A phenylalanine on a surface loop marked this site on a bacterial anti-sigma factor antagonist, with an acidic stretch and a patch of hydrophobic helix residues nearby. The binder was a nanobody, mutated step by step, each time from the running best. All structures and binding effects described here were predicted by computer, and none was measured in a laboratory.

Target sequence: MSSLSFLEKTYLNWSVLSVDGQIDSKTVGEFKEALDQKLLTSKCLAIDLTLVRFMSSAGLRALLVLHHQTSSQGLSLVFVGINEDIQDVMRVTGFHQHFTLVSSLDELQPAVQ

Starting nanobody: QVQLVESGGGLVQAGGSLRLSCAASGFPYPPPQMHWYRQAPGKEREWVAAISGRGGYTHYADSVKGRFTISRDNAKNTVYLQMNSLKPEDTAVYYCNVELLGPSYGITDYWGQGTQVTVSA

Predicted structure:
């Protein structure tokens, strides 16, 4: 039984994966699997983390791996709604330099292929 | 270097209360999210509670929800675990933990030495 919930939708041609729950040692595997599935089916990915309050370092590394995978395949990637606590960790590690971040879905411009 | 030192453990009767402290030092930046874990003799270490770096969000294991409260005072670099309505099954060594992602993206767990909590019937 999963402790994460996933909701998928299309918004302005972005393939949106919304995640609800905590990304920790128990759930990070489910998170990685959902990211991998999304990568297989989408050219423009928006990962909505608005409802994620905690993210383990393994979860943050999974975001970096996704970034590398999308970059190598010429795909677009944006992260949505990452809270200030998680952003602080990104700043310490330099992660923010690699990612496109927006505060909410309404900040997205239509995806262009 | 990150160091974590727990204190406040002891012997207490069932129904009693204790407050654990975790003094942290050596963090590179804004305080990271922090966790409490516990390990009873002969059992695997289990997660107990988490608090966000700024203290705005908390999360608890089902076994302690409603009885334990995690909090932090970032001016003192200290995280607390207030344990109320203690039960004998809460007997364990309690550890605080932080997980940091380093510049080379390696993950490092930091643990304190632990503090013993013993709850007598």
């Amino acid at each position: 039984m999963s402790s994460l919930s996933f909701l998928e939708k299309t918004y302005l041609n972005w393939s949106v994966l919304s995640v609800d729950g905590q990304i920790d040692s128990k759930t990070v595997g489910e998170f990685k699997e959902a990211l991998d599935q999304k990568l297989l089916t989408s050219k423009c990915l928006a990962i909505d983390l608005t409802l994620v309050r905690f993210m383990s370092s393994a979860g943050l590394r999974a975001l970096l791996v996704l970034h590398h995978q999308t970059s190598s395949q010429g795909l677009s990637l944006v992260f949505v709604g990452i809270n200030e606590d998680i952003q602080d960790v990104m700043r310490v590690t330099g992660f923010h330099q690699h990612f496109t971040l927006v505060s909410s879905l309404d900040e997205l411009q239509p995806a262009v292929q | 270097q990150v160091q974590l030192v727990e204190s406040g453990g002891g012997l207490v009767q069932a129904g009693g209360s204790l407050r654990l402290s975790c003094a942290a030092s050596g963090f590179p930046y804004p305080p990271p999210q922090m966790h409490w874990y516990r390990q009873a003799p002969g059992k695997e270490r289990e997660w107990v509670a988490a608090i966000s770096g700024r203290g705005g969000y908390t999360h608890y294991a089902d076994s302690v929800k409603g009885r334990f409260t995690i909090s932090r005072d970032n001016a003192k670099n200290t995280v607390y675990l207030q344990m109320n309505s203690l039960k004998p099954e809460d007997t364990a060594v309690y550890y605080c933990n932080v997980e940091l992602l380093g510049p080379s993206y390696g993950i490092t767990d930091y643990w304190g030495q632990g503090t013993q909590v013993t709850v007598s019937a």

Residues are numbered sequentially along each chain, not by an antibody scheme. At the start, the binder's CDR2 surrounded that phenylalanine, target F54, and reached the acidic E84, D85 and D88. CDR1 rested on target V92, while CDR3 covered target S57, R61 and the hydrophobic L60, L64 and F95.

The first step, E99->D/L100->D/Y105->D, was predicted to be damaging. Binder E99 had hydrogen-bonded to target S57, which binder L100 only grazed, and binder Y105 had lain against target L64 and F95 with a hydrogen bond to H98. The variant could not be placed reliably, perhaps because so acidic a loop suited the hydrophobic patch poorly.

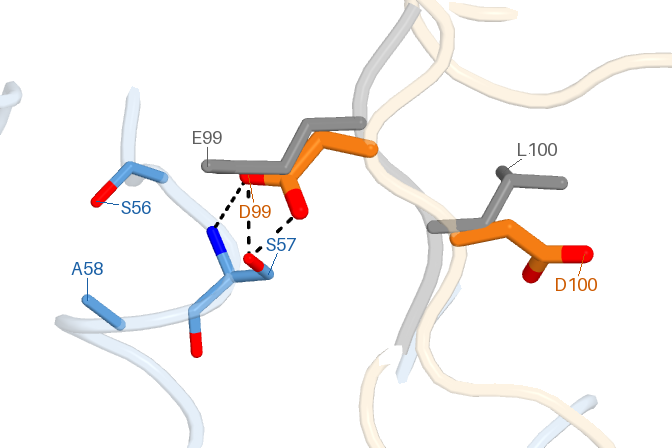
E99->D/L100->D near target S56, S57 and A58, with old side chains in gray, new ones in orange and target residues in blue. The close-ups each come from a single predicted structure, whose polar contacts are dashed; the text goes by what most predictions agree on, which may be fewer bonds.

Y57->F/G102->L/Y105->S underperformed in silico. Binder Y57 had leaned on target R53 and F54, and binder G102 had brushed target T93. With the ring at 105 removed too and no dependable model of the complex, the loss could not be assigned to one mutation.

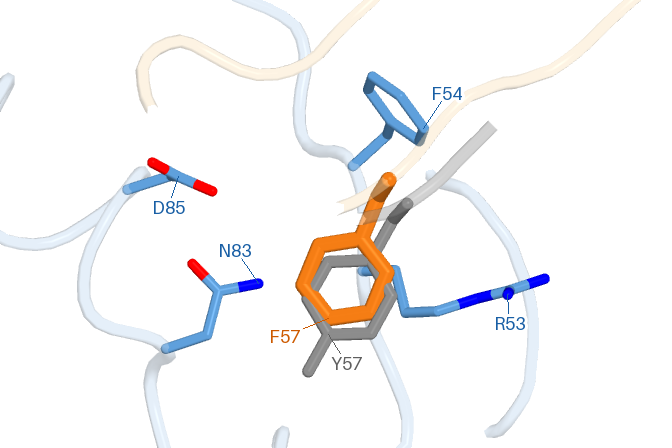
Y57->F beside target R53, F54, N83 and D85.

I107->R, made alone, was expected to give a much weaker binder. The isoleucine had sat against target S57, A58 and R61. No clear binding mode emerged for the variant, but bringing a positive charge close to target R61 was a plausible cause.

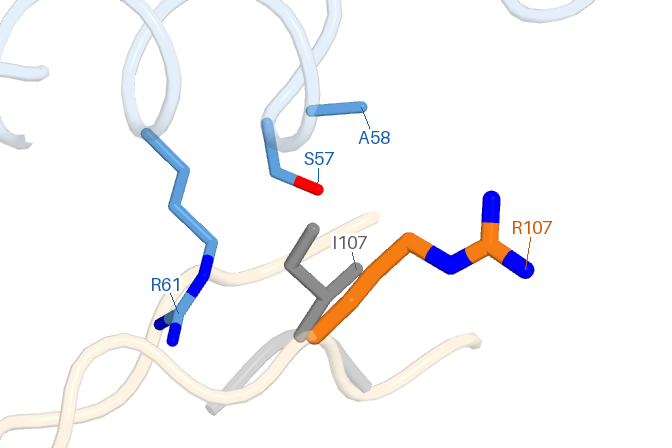
I107->R with target S57, A58 and R61.

R54->H/E99->N/I107->S was far inferior by the score. Binder R54 had formed salt bridges with target E84, D85 and D88, which a shorter, mostly neutral histidine would be unlikely to preserve. The other mutations altered residues touching target S57, and the variant's position was uncertain.

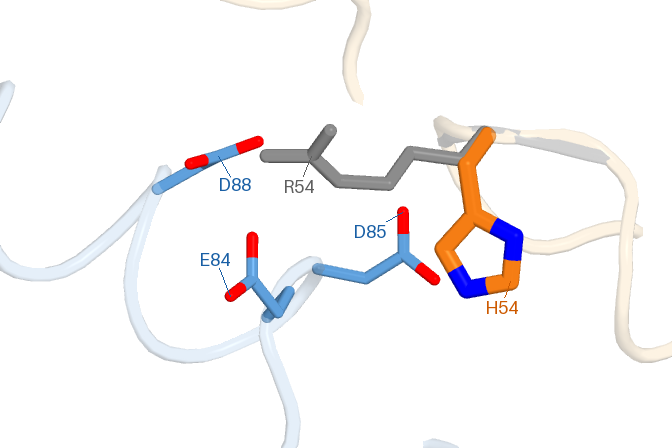
R54->H, laid onto the earlier pose, near target E84, D85 and D88.

On its own, Y105->P was predicted to be severely damaging. Proline removed the side chain that had met target L64, F95 and H98, and it also restricts the backbone. Without a trustworthy structure, lost contacts could not be separated from a distorted CDR3.

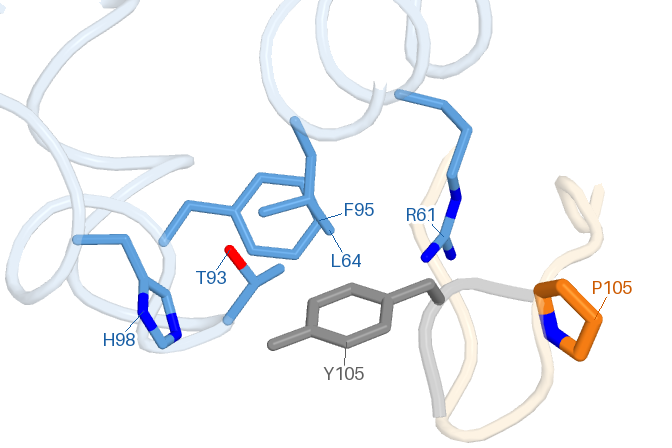
Y105->P among target R61, L64, T93, F95 and H98.

R54->Y/T58->Q/Y105->F underperformed badly in silico. Phenylalanine kept a ring at 105, and binder T58 had hardly reached target F54. Losing the arginine's charge beside the acidic stretch was therefore the most obvious suspect, although the complex was too uncertain to confirm it.

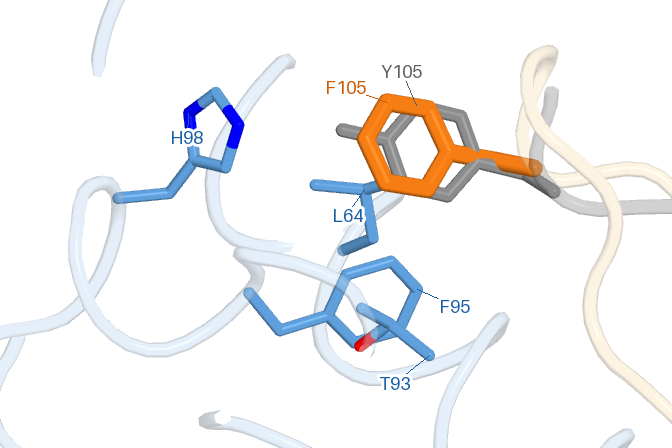
Y105->F beside target L64, T93, F95 and H98.

A much weaker binder was expected from Y29->E/P30->G/I51->L. Binder P30 had rested on target D88 and V92, whereas binder Y29 and I51 had only skimmed the surface. The variant had no reliable placement; glycine may have loosened CDR1, and glutamate may have been repelled by target D88.

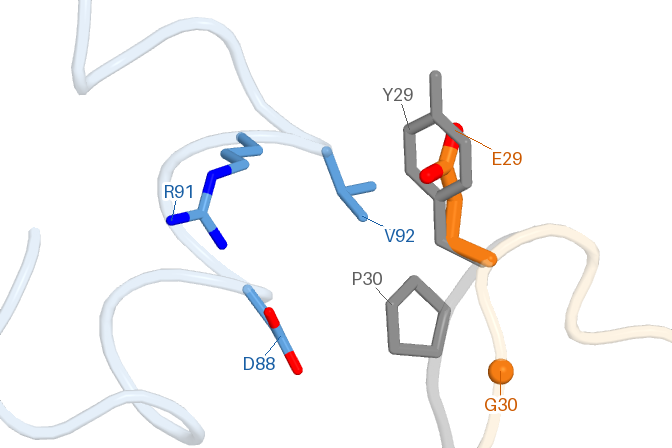
Y29->E/P30->G, laid onto the earlier pose, near target D88, R91 and V92.

S52->T was predicted to be advantageous and became the running best. Threonine kept the hydrogen bond and packing with target D85, though not the contact with F54. Nearby, binder H35 now met target F54, and binder Y57 took over from H59 against target Q22. The added methyl group seemed to adjust the local fit while preserving a useful hydroxyl.

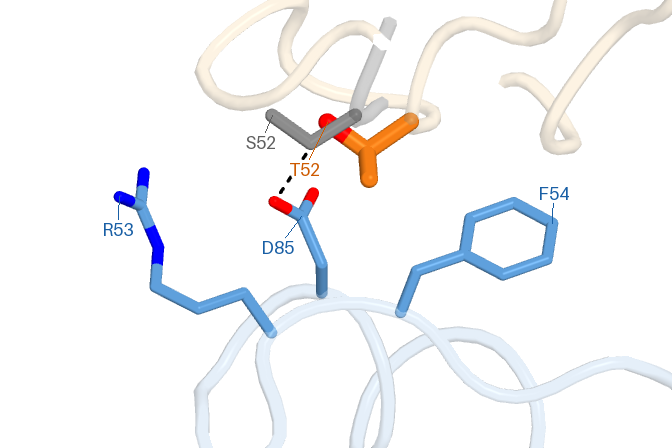
S52->T with target R53, F54 and D85.

Built on that design, Q33->W/G102->T/I107->F was far inferior by the score. Binder Q33 had touched target F54 and hydrogen-bonded to the M55 backbone, binder G102 had grazed target F95, and binder I107 had covered target S57, A58 and R61. All three positions grew, but no credible complex emerged to explain the result.

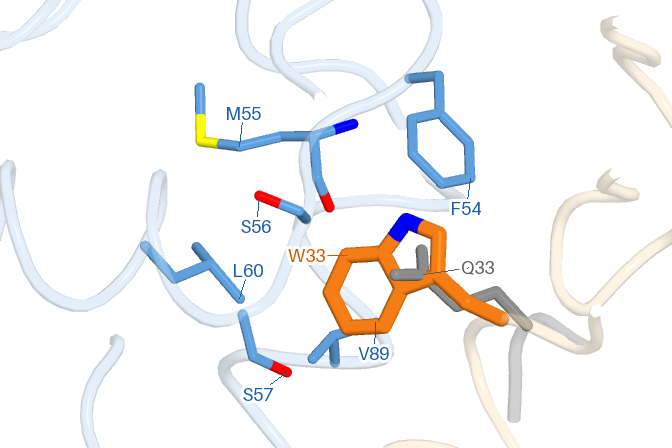
Q33->W, laid onto the earlier pose, among target F54, M55, S56, S57, L60 and V89.

Q33->E/R54->G/Y105->G underperformed the running best in silico. Binder E33 gained hydrogen bonds to target S57, and the backbone of binder G105 bonded to target R61. However, the salt bridges to target E84 and D88 vanished, as did the tyrosine's packing and the hydrogen bond from binder T52 to target D85. The new polar contacts apparently did not repay those losses.

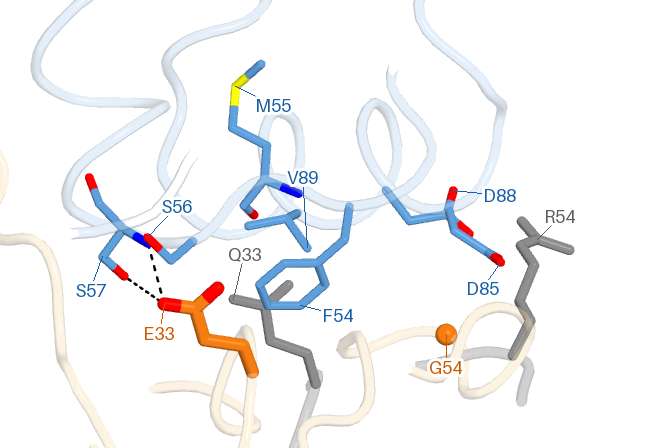
Q33->E/R54->G with target residues including S56, S57, D85 and D88.

G56->D/L101->W/I107->F was predicted to be highly damaging. The backbone of binder G56 had bonded to target R53, and binder L101 had nestled against target L60, R61 and F95. Tryptophan may have been too bulky there, or CDR2 may have needed its glycine, but the variant's geometry remained unresolved.

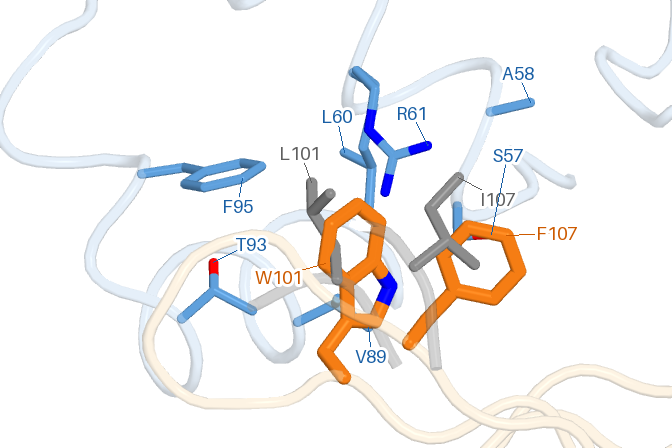
L101->W/I107->F with target residues including S57, L60, R61 and F95.

Taken alone, I107->F was expected to give a weaker binder. The ring still met target S57 and R61 but lost A58. Binder E99 gave up its hydrogen bond to the target S57 backbone, and binder L101 traded target L60 for T93. In this setting, the larger side chain appeared to displace its neighbors.

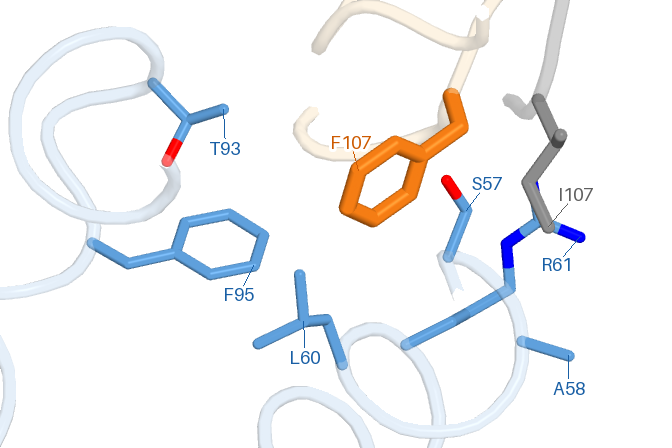
I107->F beside target S57, A58, L60, R61, T93 and F95.

By the score, G56->D/E99->L/Y105->N was far inferior. Leucine could not supply the glutamate's side-chain hydrogen bonding to target S57, and asparagine replaced a ring lying on target R61, L64 and F95. Binder G56 was again lost, and no dependable structure showed which change mattered.

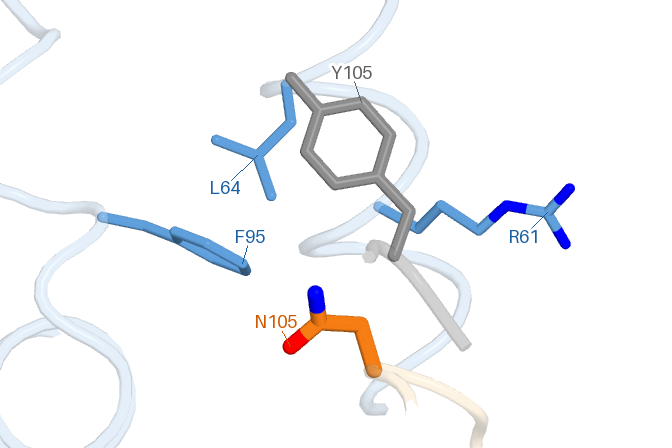
Y105->N, laid onto the earlier pose, near target R61, L64 and F95.

E99->R/Y105->V/I107->M underperformed by a wide margin in silico. Binder E99 had accepted a hydrogen bond from the target S57 backbone, a role arginine's side chain cannot fill. The other mutations reshaped the surface facing target R61, and the nanobody could no longer be positioned with confidence.

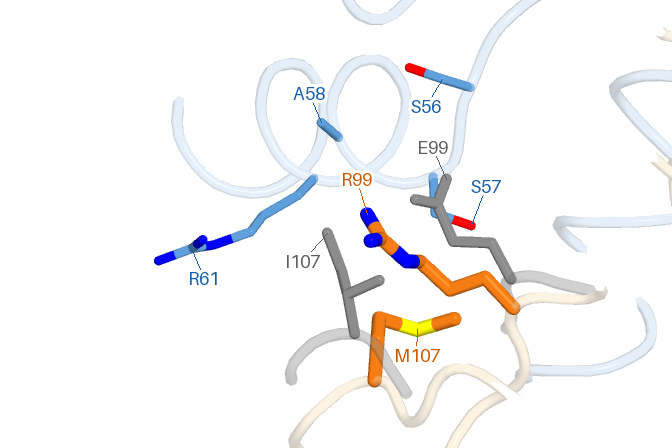
E99->R/I107->M, laid onto the earlier pose, near target S56, S57, A58 and R61.

Y29->R/Y57->F/P103->S was predicted to be tolerated, but brought no clear gain and was not kept. Binder F57 met target Q22, R53 and F54 just as tyrosine had, suggesting that the ring mattered more than its hydroxyl. Binder R29 and S103 lay at the fringe of the interface.

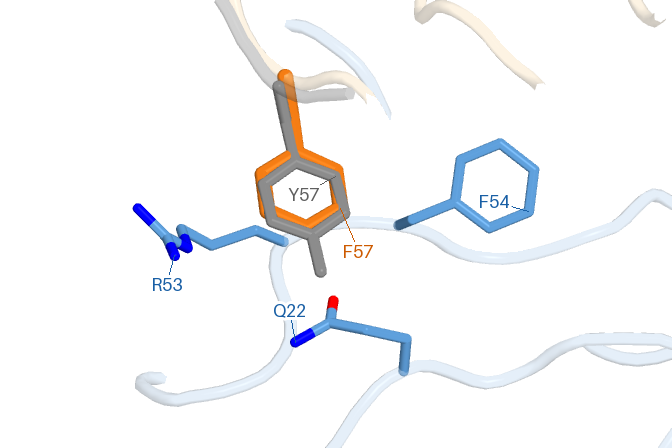
Y57->F against target Q22, R53 and F54.

A50->H/R54->M/Y105->S was expected to make a far weaker binder. The small binder A50 had sat directly against target F54, where histidine may not have fitted, and methionine removed the charge that had paired with target E84 and D88. The tyrosine at 105 went too, and the model was too uncertain to separate these effects.

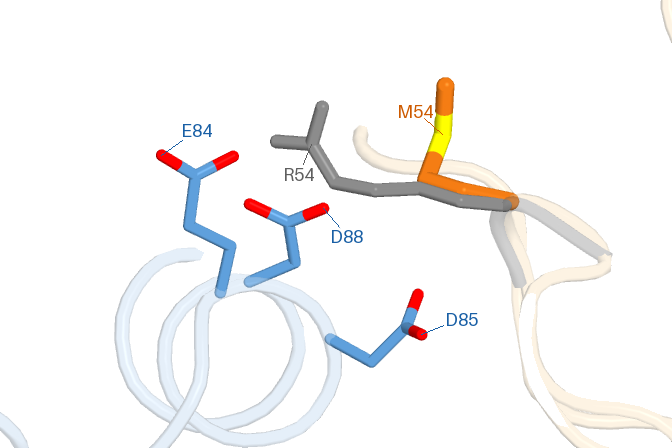
R54->M, laid onto the earlier pose, near target E84, D85 and D88.

Q33->W/G55->R/I107->F greatly outperformed the running best in silico and replaced it. Binder W33 kept the hydrogen bond to the target M55 backbone while spreading across S56, S57, L60, I86 and V89, as suits an indole with its donor nitrogen and broad nonpolar face. Where glycine had made no lasting contact, binder R55 formed a salt bridge with target E84 and a backbone hydrogen bond to D85. Binder F107 lay on target S57 and R61.

Context evidently mattered. The same two aromatic mutations had fared very poorly alongside G102->T, and I107->F had been a setback alone. The new arginine may have secured an arrangement that accommodated the rings, but it was never tested by itself.

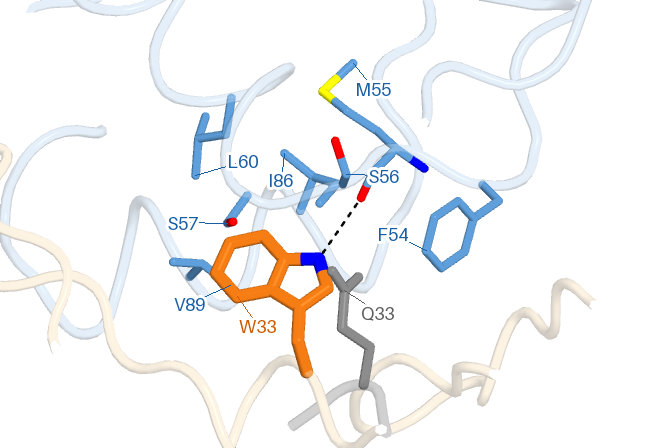
Q33->W among target F54, M55, S56, S57, L60, I86 and V89.

Added to that design, G102->T/Y105->A/G106->D was superior by the score and was kept. Binder A105 still touched target F95 but released L64, while binder F107 gained contact with target L60 and L64. Shrinking one side chain may thus have let another settle onto the hydrophobic patch. Binder T102 only brushed the target and D106 made no steady contact, though either could have influenced the loop's shape.

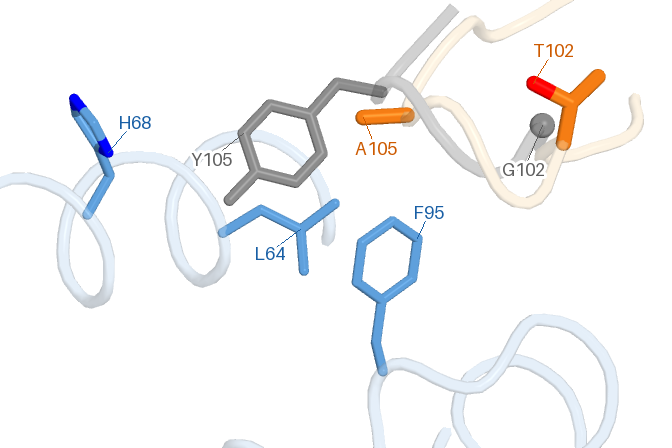
G102->T/Y105->A near target L64, H68 and F95.

This was the best design overall. It carried Q33->W/S52->T/G55->R/G102->T/Y105->A/G106->D/I107->F, had a confidently modelled interface and was expected to be a much stronger binder than the start.

Final nanobody: QVQLVESGGGLVQAGGSLRLSCAASGFPYPPPWMHWYRQAPGKEREWVAAITGRRGYTHYADSVKGRFTISRDNAKNTVYLQMNSLKPEDTAVYYCNVELLTPSADFTDYWGQGTQVTVSA

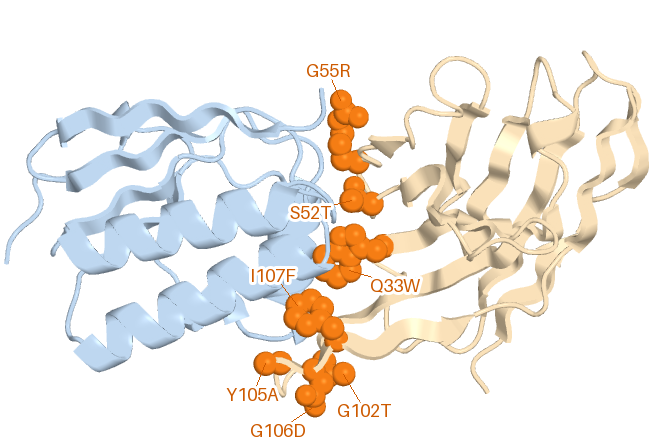
The final complex, with the target in pale blue, the binder in pale orange and side chains that differ from the start as orange spheres.

Against target E84, D85 and D88, the predictions favored a positively charged CDR2, with arginines at binder 54 and 55 and with threonine 52 and the loop backbone hydrogen-bonding to target D85. Around target F54 and its neighbors, the favored binder kept a small residue at 50, an aromatic ring at 57 and histidine at 59. Tryptophan at binder 33, in the company of arginine 55, linked the target M55 backbone to hydrophobic L60, I86 and V89.

In CDR3, the predictions favored glutamate at binder 99 to hydrogen-bond with target S57, and nonpolar side chains over target L60, L64 and F95: leucine at 101, and phenylalanine at 107, which reached furthest with alanine at 105. They argued against arginine at 107 and proline at 105, each very damaging alone. Every step that replaced binder R54, G56 or E99 also lost ground, although always alongside other mutations, so these residues seemed safest left in place.